# Shaping a nanobody against a gamma-butyrobetaine hydroxylase-like domain

A tryptophan in a helix stands beside the strands and loops that make up the rest of this binding site. The target is a gamma-butyrobetaine hydroxylase-like N-terminal domain-containing protein from Pseudomonadota, and the binder is a nanobody of 119 residues. All structures and binding outcomes here are computed, not measured.

Target sequence: MTKTGIPIPTAIKLHQKSQQLEVTFPGNSYLLPYEYLRVFSPSAEVRGHGNQEMTLIGGKKNVQITDIEAVGRYAIKLTFDDGHDSGLYTWQTLYELGRDYQTNWHQYLKRLEAAGLARSNDTSVKTFHPKHRD

Starting nanobody: QVQLVESGGGLVQAGGSLRLSCAASGSTDDFVFMGWYRQAPGKQRELVATIFTEGSPIYADSVKGRFTISRDNAKNTVYLQMNSLKPEDTAVYYCRHLLFVLGKPKEYWGQGTQVTVSS

Predicted complex (target, then binder):
């Protein structure tokens, strides 16, 4: 635990086949899909300045993490294969994303449907995309 | 603490091969990420290949099919097998490990090994 009571992870593991980040906290472990991490990125692009509503982003169903960097003592930066690398994931951010996953994800899917957007990018990129569009 | 030492660089003609080694002193059982980067003069450092605790390695598009990353746990060593080398592969190659130790991410870099590919 930090001085503020924020849990400190005991392990971090990248599951490249299932496209999930595993973050283990004392007493609990979260599996955070790369798509979820991408569309809820704690970056200004997604969260905005003074904006109380997150930017709605679709088309990230098959996004991959290609790099991970340490930032200070309590955060990591994730680089995604779509070029997004501006999100700084603190231990608090990862904990909250894990804790609130079901609520956040259900609301995200509702927002996508209401906006007429999809999770998959409906384009065929055989030489670029590792998986075909779903 | 972990110290990384690269070896295996050198001068080679185009079409040739080299095998880089990154030997780690200290435990790497807690690794999150192990990889190779390279930096040519006047250019930004770029990712070449990565190995994860699970799943297939990831390669830069410019080296796919020519380079192979692997790990020998018994020797605590990560390798980069470089085949069909091209002059544009000329760079200083660095190995990098990211470990997660006692709730802290710890990054370790080697000092680098020069690879020069002549035409």
């Amino acid at each position: 635990m930090t001085k503020t009571g924020i849990p400190i992870p005991t392990a971090i593991k990248l599951h490249q086949k299932s496209q999930q980040l595993e973050v283990t906290f004392p007493g609990n472990s979260y599996l955070l899909p790369y798509e979820y991490l991408r569309v809820f990125s704690p970056s200004a692009e997604v969260r905005g300045h003074g904006n109380q509503e997150m930017t709605l982003i679709g088309g990230k169903k098959n996004v991959q993490i290609t790099d991970i960097e340490a930032v200070g003592r309590y955060a990591i930066k994730l680089t995604f294969d779509d070029g997004h690398d501006s999100g700084l994931y603190t231990w608090q951010t990862l904990y909250e994303l894990g804790r609130d996953y079901q609520t956040n994800w259900h609301q995200y899917l509702k927002r996508l449907e209401a906006a007429g957007l999809a999770r998959s990018n409906d384009t065929s990129v055989k030489t670029f995309h590792p998986k075909h569009r779903d | 603490q972990v110290q990384l030492v690269e070896s295996g660089g050198g001068l080679v003609q185009a079409g040739g091969s080299l095998r880089l080694s990154c030997a780690a002193s200290g435990s790497t059982d807690d690794f999150v990420f192990m990889g190779w980067y390279r930096q040519a003069p006047g250019k930004q450092r770029e990712l070449v290949a990565t190995i994860f605790t699970e799943g297939s390695p990831i390669y830069a598009d410019s080296v796919k099919g020519r380079f192979t990353i692997s790990r020998d746990n018994a020797k605590n060593t990560v390798y980069l097998q470089m085949n069909s080398l091209k002059p544009e592969d000329t760079a200083v190659y660095y190995c990098r490990h990211l470990l997660f130790v006692l709730g802290k991410p710890k990054e370790y870099w080697g000092q680098g090994t020069q690879v020069t590919v002549s035409s």

Numbering is sequential along each chain, without an antibody scheme. At the start, the binder's CDR1 lies against target I12, D67 and I68, and CDR2 meets target L14 to Q16, Q64 and T66. CDR3 reaches target P9 to I12, D67, I68, A70 and the tryptophan, W91. Each candidate is made from the working design, the best so far, and compared with it.

## 1. R96I/P105L

Q: Does R96I/P105L reduce the binder's predicted hold on the target?

A: Yes, greatly, and both edits are dropped. In CDR3, R96 forms a salt bridge with target D67 and a hydrogen bond to the target's I68 backbone, while binder P105 rests against target A70 and W91. The candidate cannot be placed reliably, so its contacts are unknown. Isoleucine cannot supply arginine's polar bonds, but this pair alone does not separate the edits.

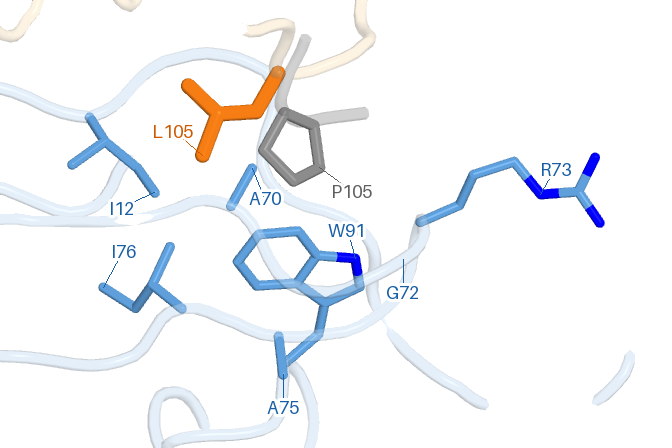
P105L is shown near target A70 and W91, with the old side chain gray, the new one orange and target residues blue. Throughout, dashed lines are the polar contacts of just the one model drawn; the description keeps to bonds found in a majority of the models.

## 2. F52Y/G103I

Q: Is F52Y/G103I a predicted improvement over the working design?

A: No, it is a large step backward and is discarded. F52 in CDR2 lies against target L14 and Q16, and the backbone of G103 in CDR3 hydrogen-bonds to target W91. No dependable arrangement emerges after the edits. The added hydroxyl, the bulk replacing glycine, or both may be responsible.

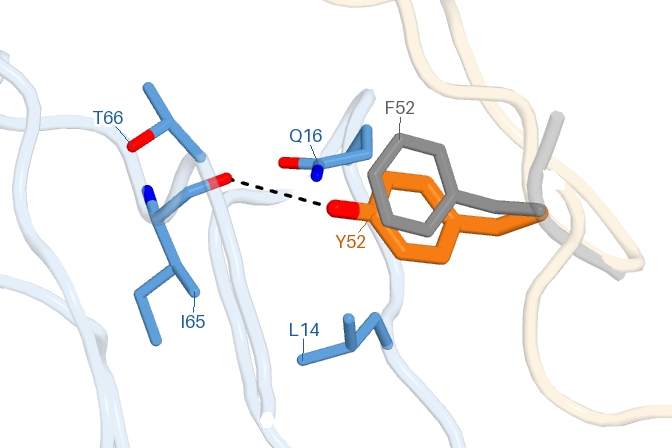
F52Y is shown with target L14, Q16, I65 and T66.

## 3. P105L

Q: Does P105L retain less predicted affinity than the working design?

A: No, it holds more, and the edit is carried forward. Leucine in CDR3 meets target A70 and W91, as proline does, while binder F100 loses target W91 and binder E107 loses target A70. These contacts do not explain the gain, though a flexible hydrophobic side chain may fit the patch better. Since P105L helps alone, R96I is the likely cause of the first candidate's decline.

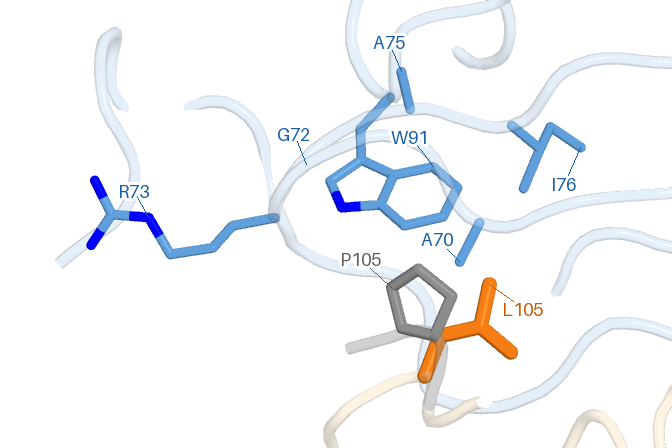
P105L is shown with target A70, I76 and W91.

## 4. E107Q

Q: Does E107Q loosen the modelled hold on the target?

A: No, the predicted hold becomes firmer, and E107Q joins the working design. E107 in CDR3 has no lasting contact at this stage, whereas glutamine rests against target A70 and hydrogen-bonds to its backbone. A neutral amide can donate a hydrogen bond, and it may also sit more easily near the target's acidic E69.

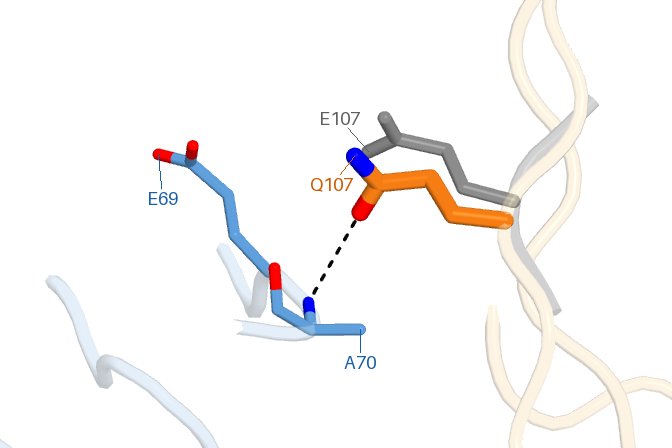
E107Q is shown with target E69 and A70.

## 5. V101R

Q: Does V101R improve on the working design's predicted binding?

A: No, it is a large setback, so valine stays. Neither side chain at this CDR3 position steadily touches the target. Elsewhere, binder V32 trades target I12 for L14, binder F100 gains target W91, and binder Q107 loses its hydrogen bond to target A70. The harm may be indirect, through a shift in the loop.

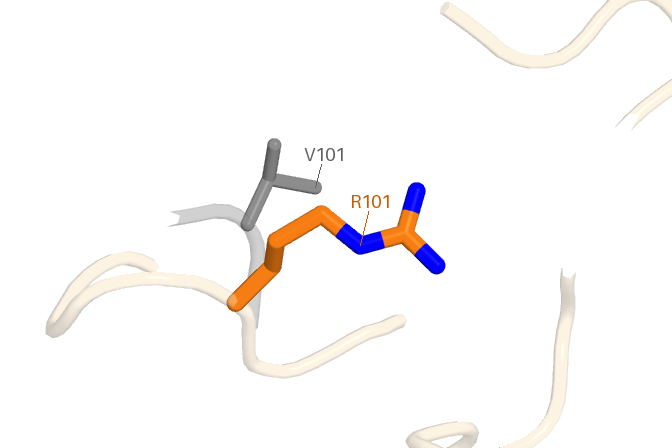
V101R is shown with no target residue close enough to draw.

## 6. F100I

Q: Is F100I expected to retain less affinity than the working design?

A: Yes, it is predicted to retain less, and phenylalanine stays. The F100 ring in CDR3 spans target P9, T10, A11 and I12, but isoleucine reaches only I12. A broad, flat ring seems to cover this stretch better than a short, branched side chain.

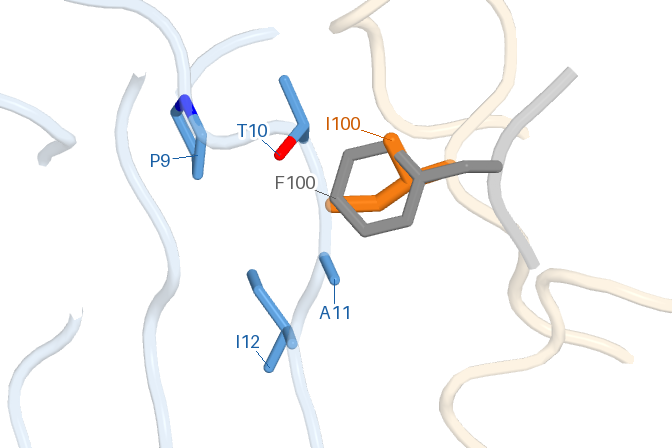
F100I is shown with target P9, T10, A11 and I12.

## 7. G55D

Q: Does G55D reduce how well the binder is predicted to hold on?

A: No, the predicted hold is about the same, and the edit is not adopted. G55 in CDR2 only grazes target Q16 and K17. Aspartate settles against target H15 and Q16 and hydrogen-bonds to the latter's backbone. The cost of partly burying a charge, or of losing glycine's backbone freedom, may offset these contacts.

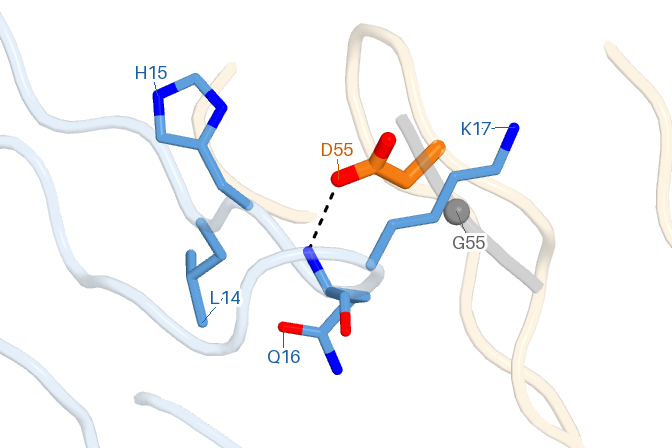
G55D is shown with target H15, Q16 and K17.

## 8. I58L/F100M

Q: Is I58L/F100M an improvement in computed binding?

A: No, it is a step backward, and neither edit is kept. Binder position 58 in CDR2 touches target T66 with either side chain. Methionine at binder position 100 keeps target T10 to I12 but loses P9. That fits a preference for the ring, although I58L may contribute.

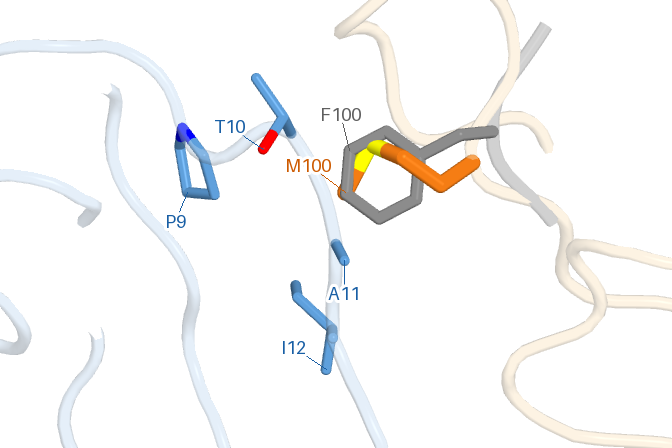
F100M is shown with target P9, T10, A11 and I12.

## 9. I58N/K104R

Q: Does I58N/K104R retain less modelled affinity than the working design?

A: No, it is predicted to hold more, and both edits are carried forward. Binder N58 still meets target T66. In CDR3, R104 brushes target I8 and Y74, whereas lysine has no stable partner. Binder T50 gains a hydrogen bond to the target's T66 backbone, and binder T53 now touches target K13 and bonds to the L14 backbone. CDR2 may be seated better, but neither edit can be credited alone.

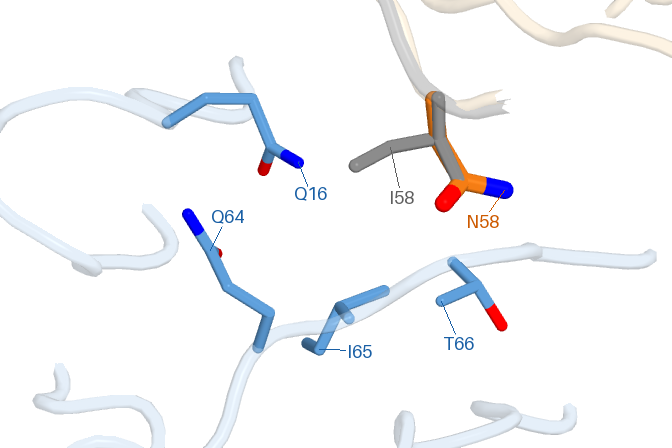
I58N is shown with target Q16, Q64, I65 and T66.

## 10. F52A/G103R

Q: Does F52A/G103R weaken the predicted hold?

A: No, the predicted hold is essentially unaffected, and the working design stands. Binder F52 touches target L14, Q16 and T66, while alanine keeps only Q16. Binder position 103 stays peripheral, skimming target P9 and T10 instead of I8 and P9. Binder T53 and E54 lose their bonds to the target's L14 backbone, but binder F33 gains contact with L14, which may partly compensate.

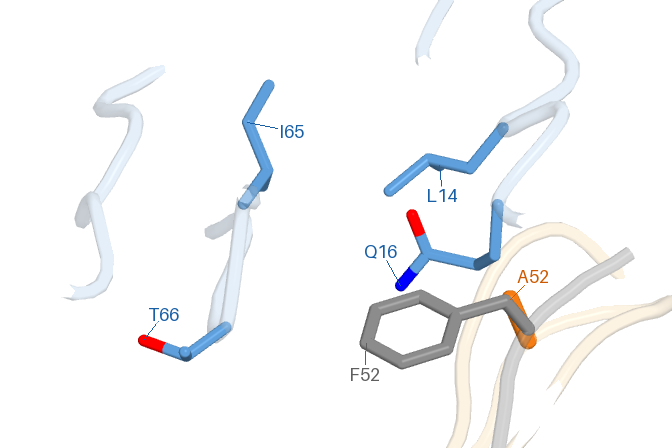
F52A is shown with target L14, Q16, I65 and T66.

## 11. D29P/E54D

Q: Is D29P/E54D predicted to bind better than the working design?

A: Yes, it is an improvement, and both edits are kept. Position 29 in CDR1 has no persistent contact before or after. In CDR2, D54 keeps glutamate's backbone pairing with target L14, gives up the hydrogen bond to H15 and the backbone pairing with Q16, and bonds instead to the target backbone at Q16 and K17. Binder F52 gains target I65 and binder S56 gains target Q16, though binder T50 loses its bond. The shorter acid may suit this loop, and proline may stiffen CDR1, but their effects are not separated.

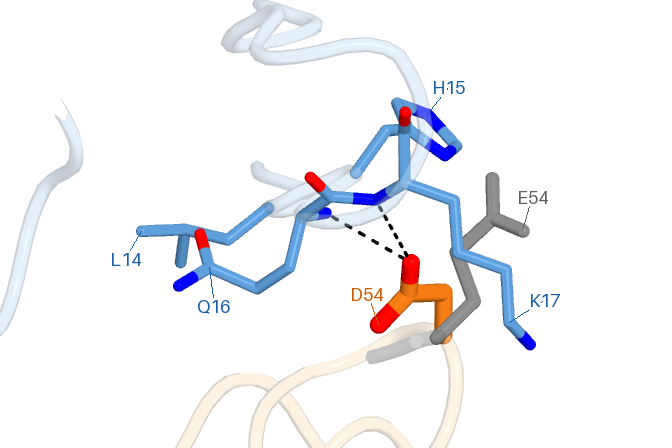
E54D is shown with target L14, H15, Q16 and K17.

## 12. D54Q/L98I

Q: Does D54Q/L98I retain less predicted affinity?

A: Yes, far less, and the pair is dropped. Binder Q54 bonds to target H15 and pairs with the Q16 backbone, but loses aspartate's bonds to L14 and K17. Binder T53 also lets go of target L14. In CDR3, I98 keeps target I68 and exchanges A70 for E69. Loosening along the target's L14 strand is a plausible cause, though L98I may share the blame.

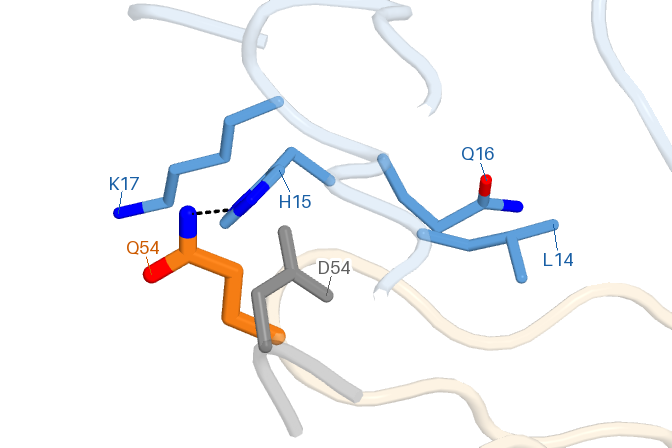
D54Q is shown with target L14, H15, Q16 and K17.

## 13. F100L/R104F

Q: Does F100L/R104F reduce the computed hold on the target?

A: Yes, sharply, and neither edit is kept. Binder L100 still spans target P9 to I12. Binder F104 replaces a positive charge near target R73 with a ring against R73 and Y74, while binder Q107 loses its packing against target A70. These modest changes do not readily explain so large a decline. Touching the same residues need not mean fitting them equally well.

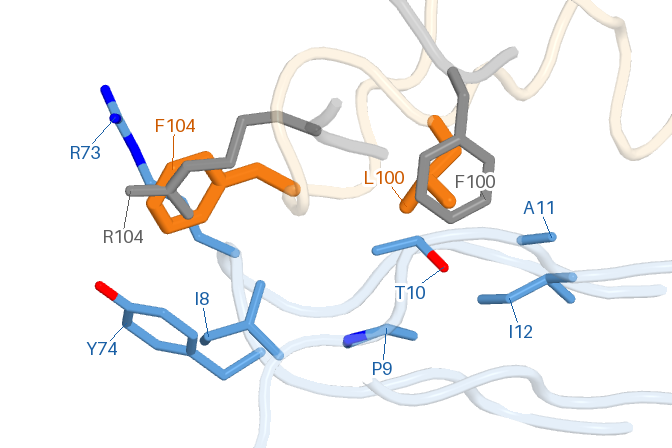
F100L/R104F is shown with target I8 to I12, R73 and Y74.

## 14. F52W

Q: Is F52W an improvement in modelled binding?

A: No, it is a step backward, so F52 stays. Tryptophan keeps target L14, Q16 and T66 and swaps I65 for I68. Some contacts appear, including a hydrogen bond from binder N58 to target Q16. However, binder V32 loses target I12, and framework Y37 and L47 no longer press against target D67. The larger ring may nudge the binder out of position.

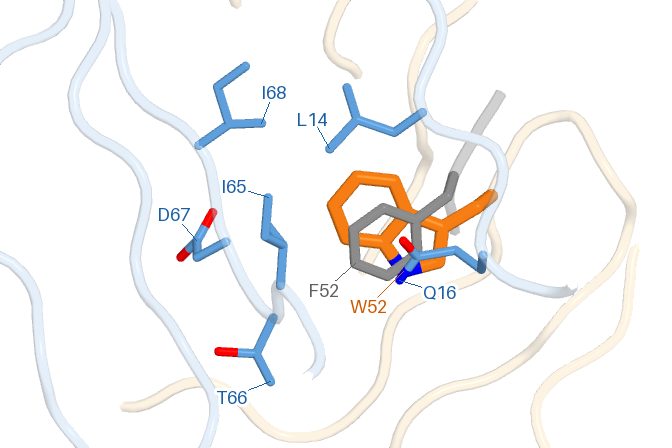
F52W is shown with target L14, Q16 and I65 to I68.

## 15. R104W

Q: Does R104W retain less computed affinity than the working design?

A: Yes, it is predicted to retain less, and arginine stays. Tryptophan lies against target R73 and removes the pairing of like charges, and binder L105 gains target A70. These changes look favorable and leave the result unexplained. With candidate 13, it suggests that this position prefers a flexible, polar side chain to an aromatic one.

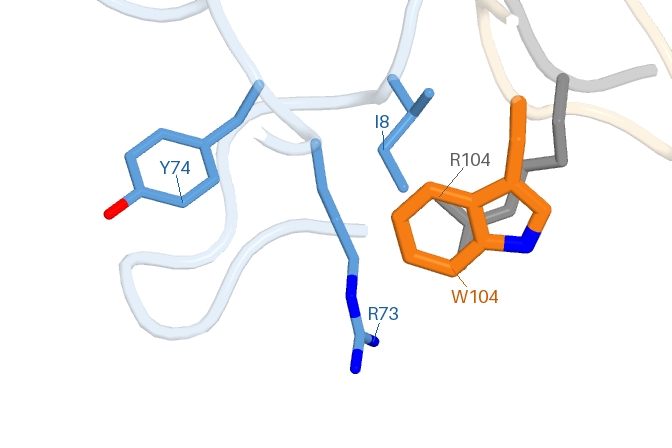
R104W is shown with target I8, R73 and Y74.

## 16. F33P

Q: Does F33P loosen the binder's expected hold?

A: Yes, the predicted hold is much reduced, and the edit is dropped. F33 in CDR1 covers target D67 and I68, whereas proline touches L14 and I68. Binder V32, Y37 and F52 lose packing against target I12, D67 and I65, respectively. Proline removes the aromatic ring and restricts the backbone, and either could unsettle the neighboring contacts.

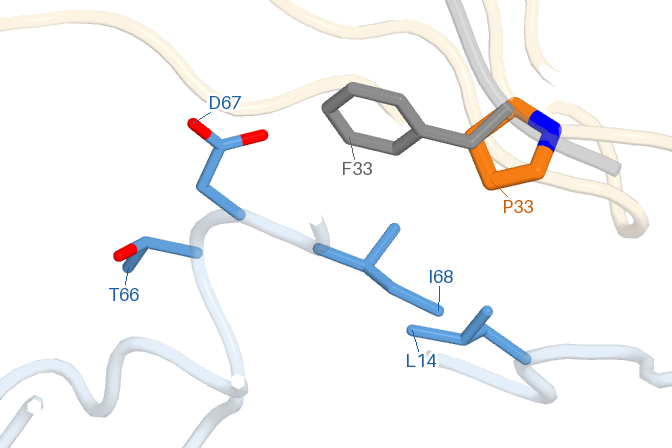
F33P is shown with target L14, T66, D67 and I68.

## 17. T53I

Q: Is T53I a predicted improvement over the working design?

A: No, it is a step backward, and threonine stays. T53 in CDR2 lies against target K13 and L14 and hydrogen-bonds to the L14 backbone. Isoleucine keeps only target K13, and binder D54 also loses its backbone pairing with target L14. Threonine's small size and hydroxyl probably help CDR2 sit close to this strand.

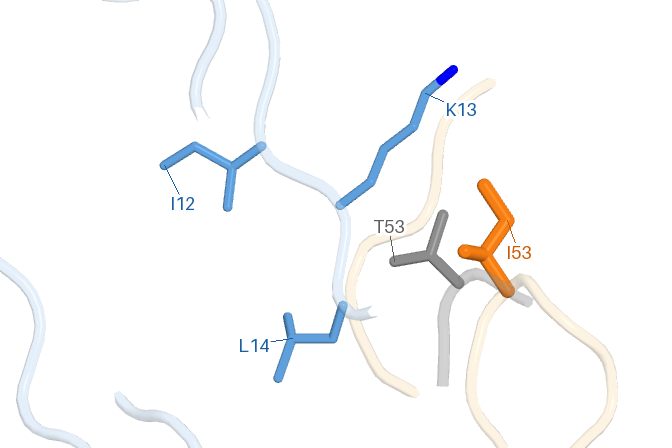
T53I is shown with target I12, K13 and L14.

## What this target wants from a binder

The best design overall is candidate 11, which carries D29P/E54D/I58N/K104R/P105L/E107Q. Its predicted binding is far better than that of the starting nanobody, and its interface is modelled with confidence.

Final sequence: QVQLVESGGGLVQAGGSLRLSCAASGSTPDFVFMGWYRQAPGKQRELVATIFTDGSPNYADSVKGRFTISRDNAKNTVYLQMNSLKPEDTAVYYCRHLLFVLGRLKQYWGQGTQVTVSS

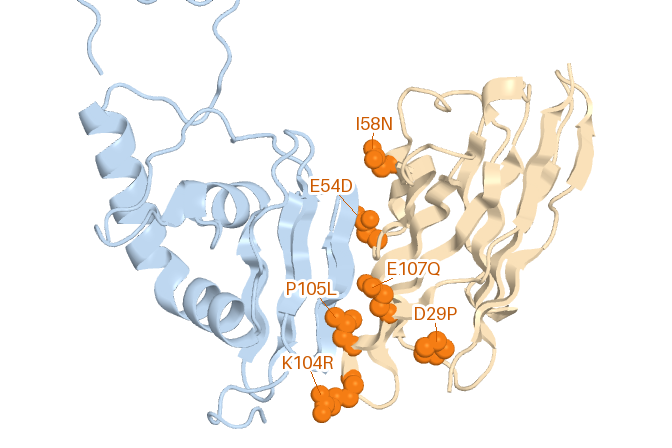
The whole final complex is shown with the target pale blue, the binder pale orange and the side chains that differ from the start as orange spheres.

Along the target's D67 to A70 strand, the predictions favor polar anchors among hydrophobic contacts. Binder R96 and Y37 bond to target D67, binder F33 and L98 cover target I68, and a neutral Q107 on the binder bonds to the target's A70 backbone. Nearby, they favor phenylalanine at binder position 100 across target P9 to I12, and leucine at binder position 105 against target W91.

Along target L14 to K17, the predictions favor short polar residues that bond to the backbone, as binder T53 and D54 do. Binder F52 fits beside them, although alanine there is tolerated when paired with G103R.

The binder edits disfavored on their own are F33P, F52W, T53I, F100I, V101R and R104W, and removing the R96 salt bridge also appears costly. Added bulk or extra contacts do not reliably help, and even a residue with no steady contact can matter. The predictions favor keeping the aromatic cover at binder positions 33 and 100, the charge pair with target D67, and the hydrogen bonds to the target's backbone.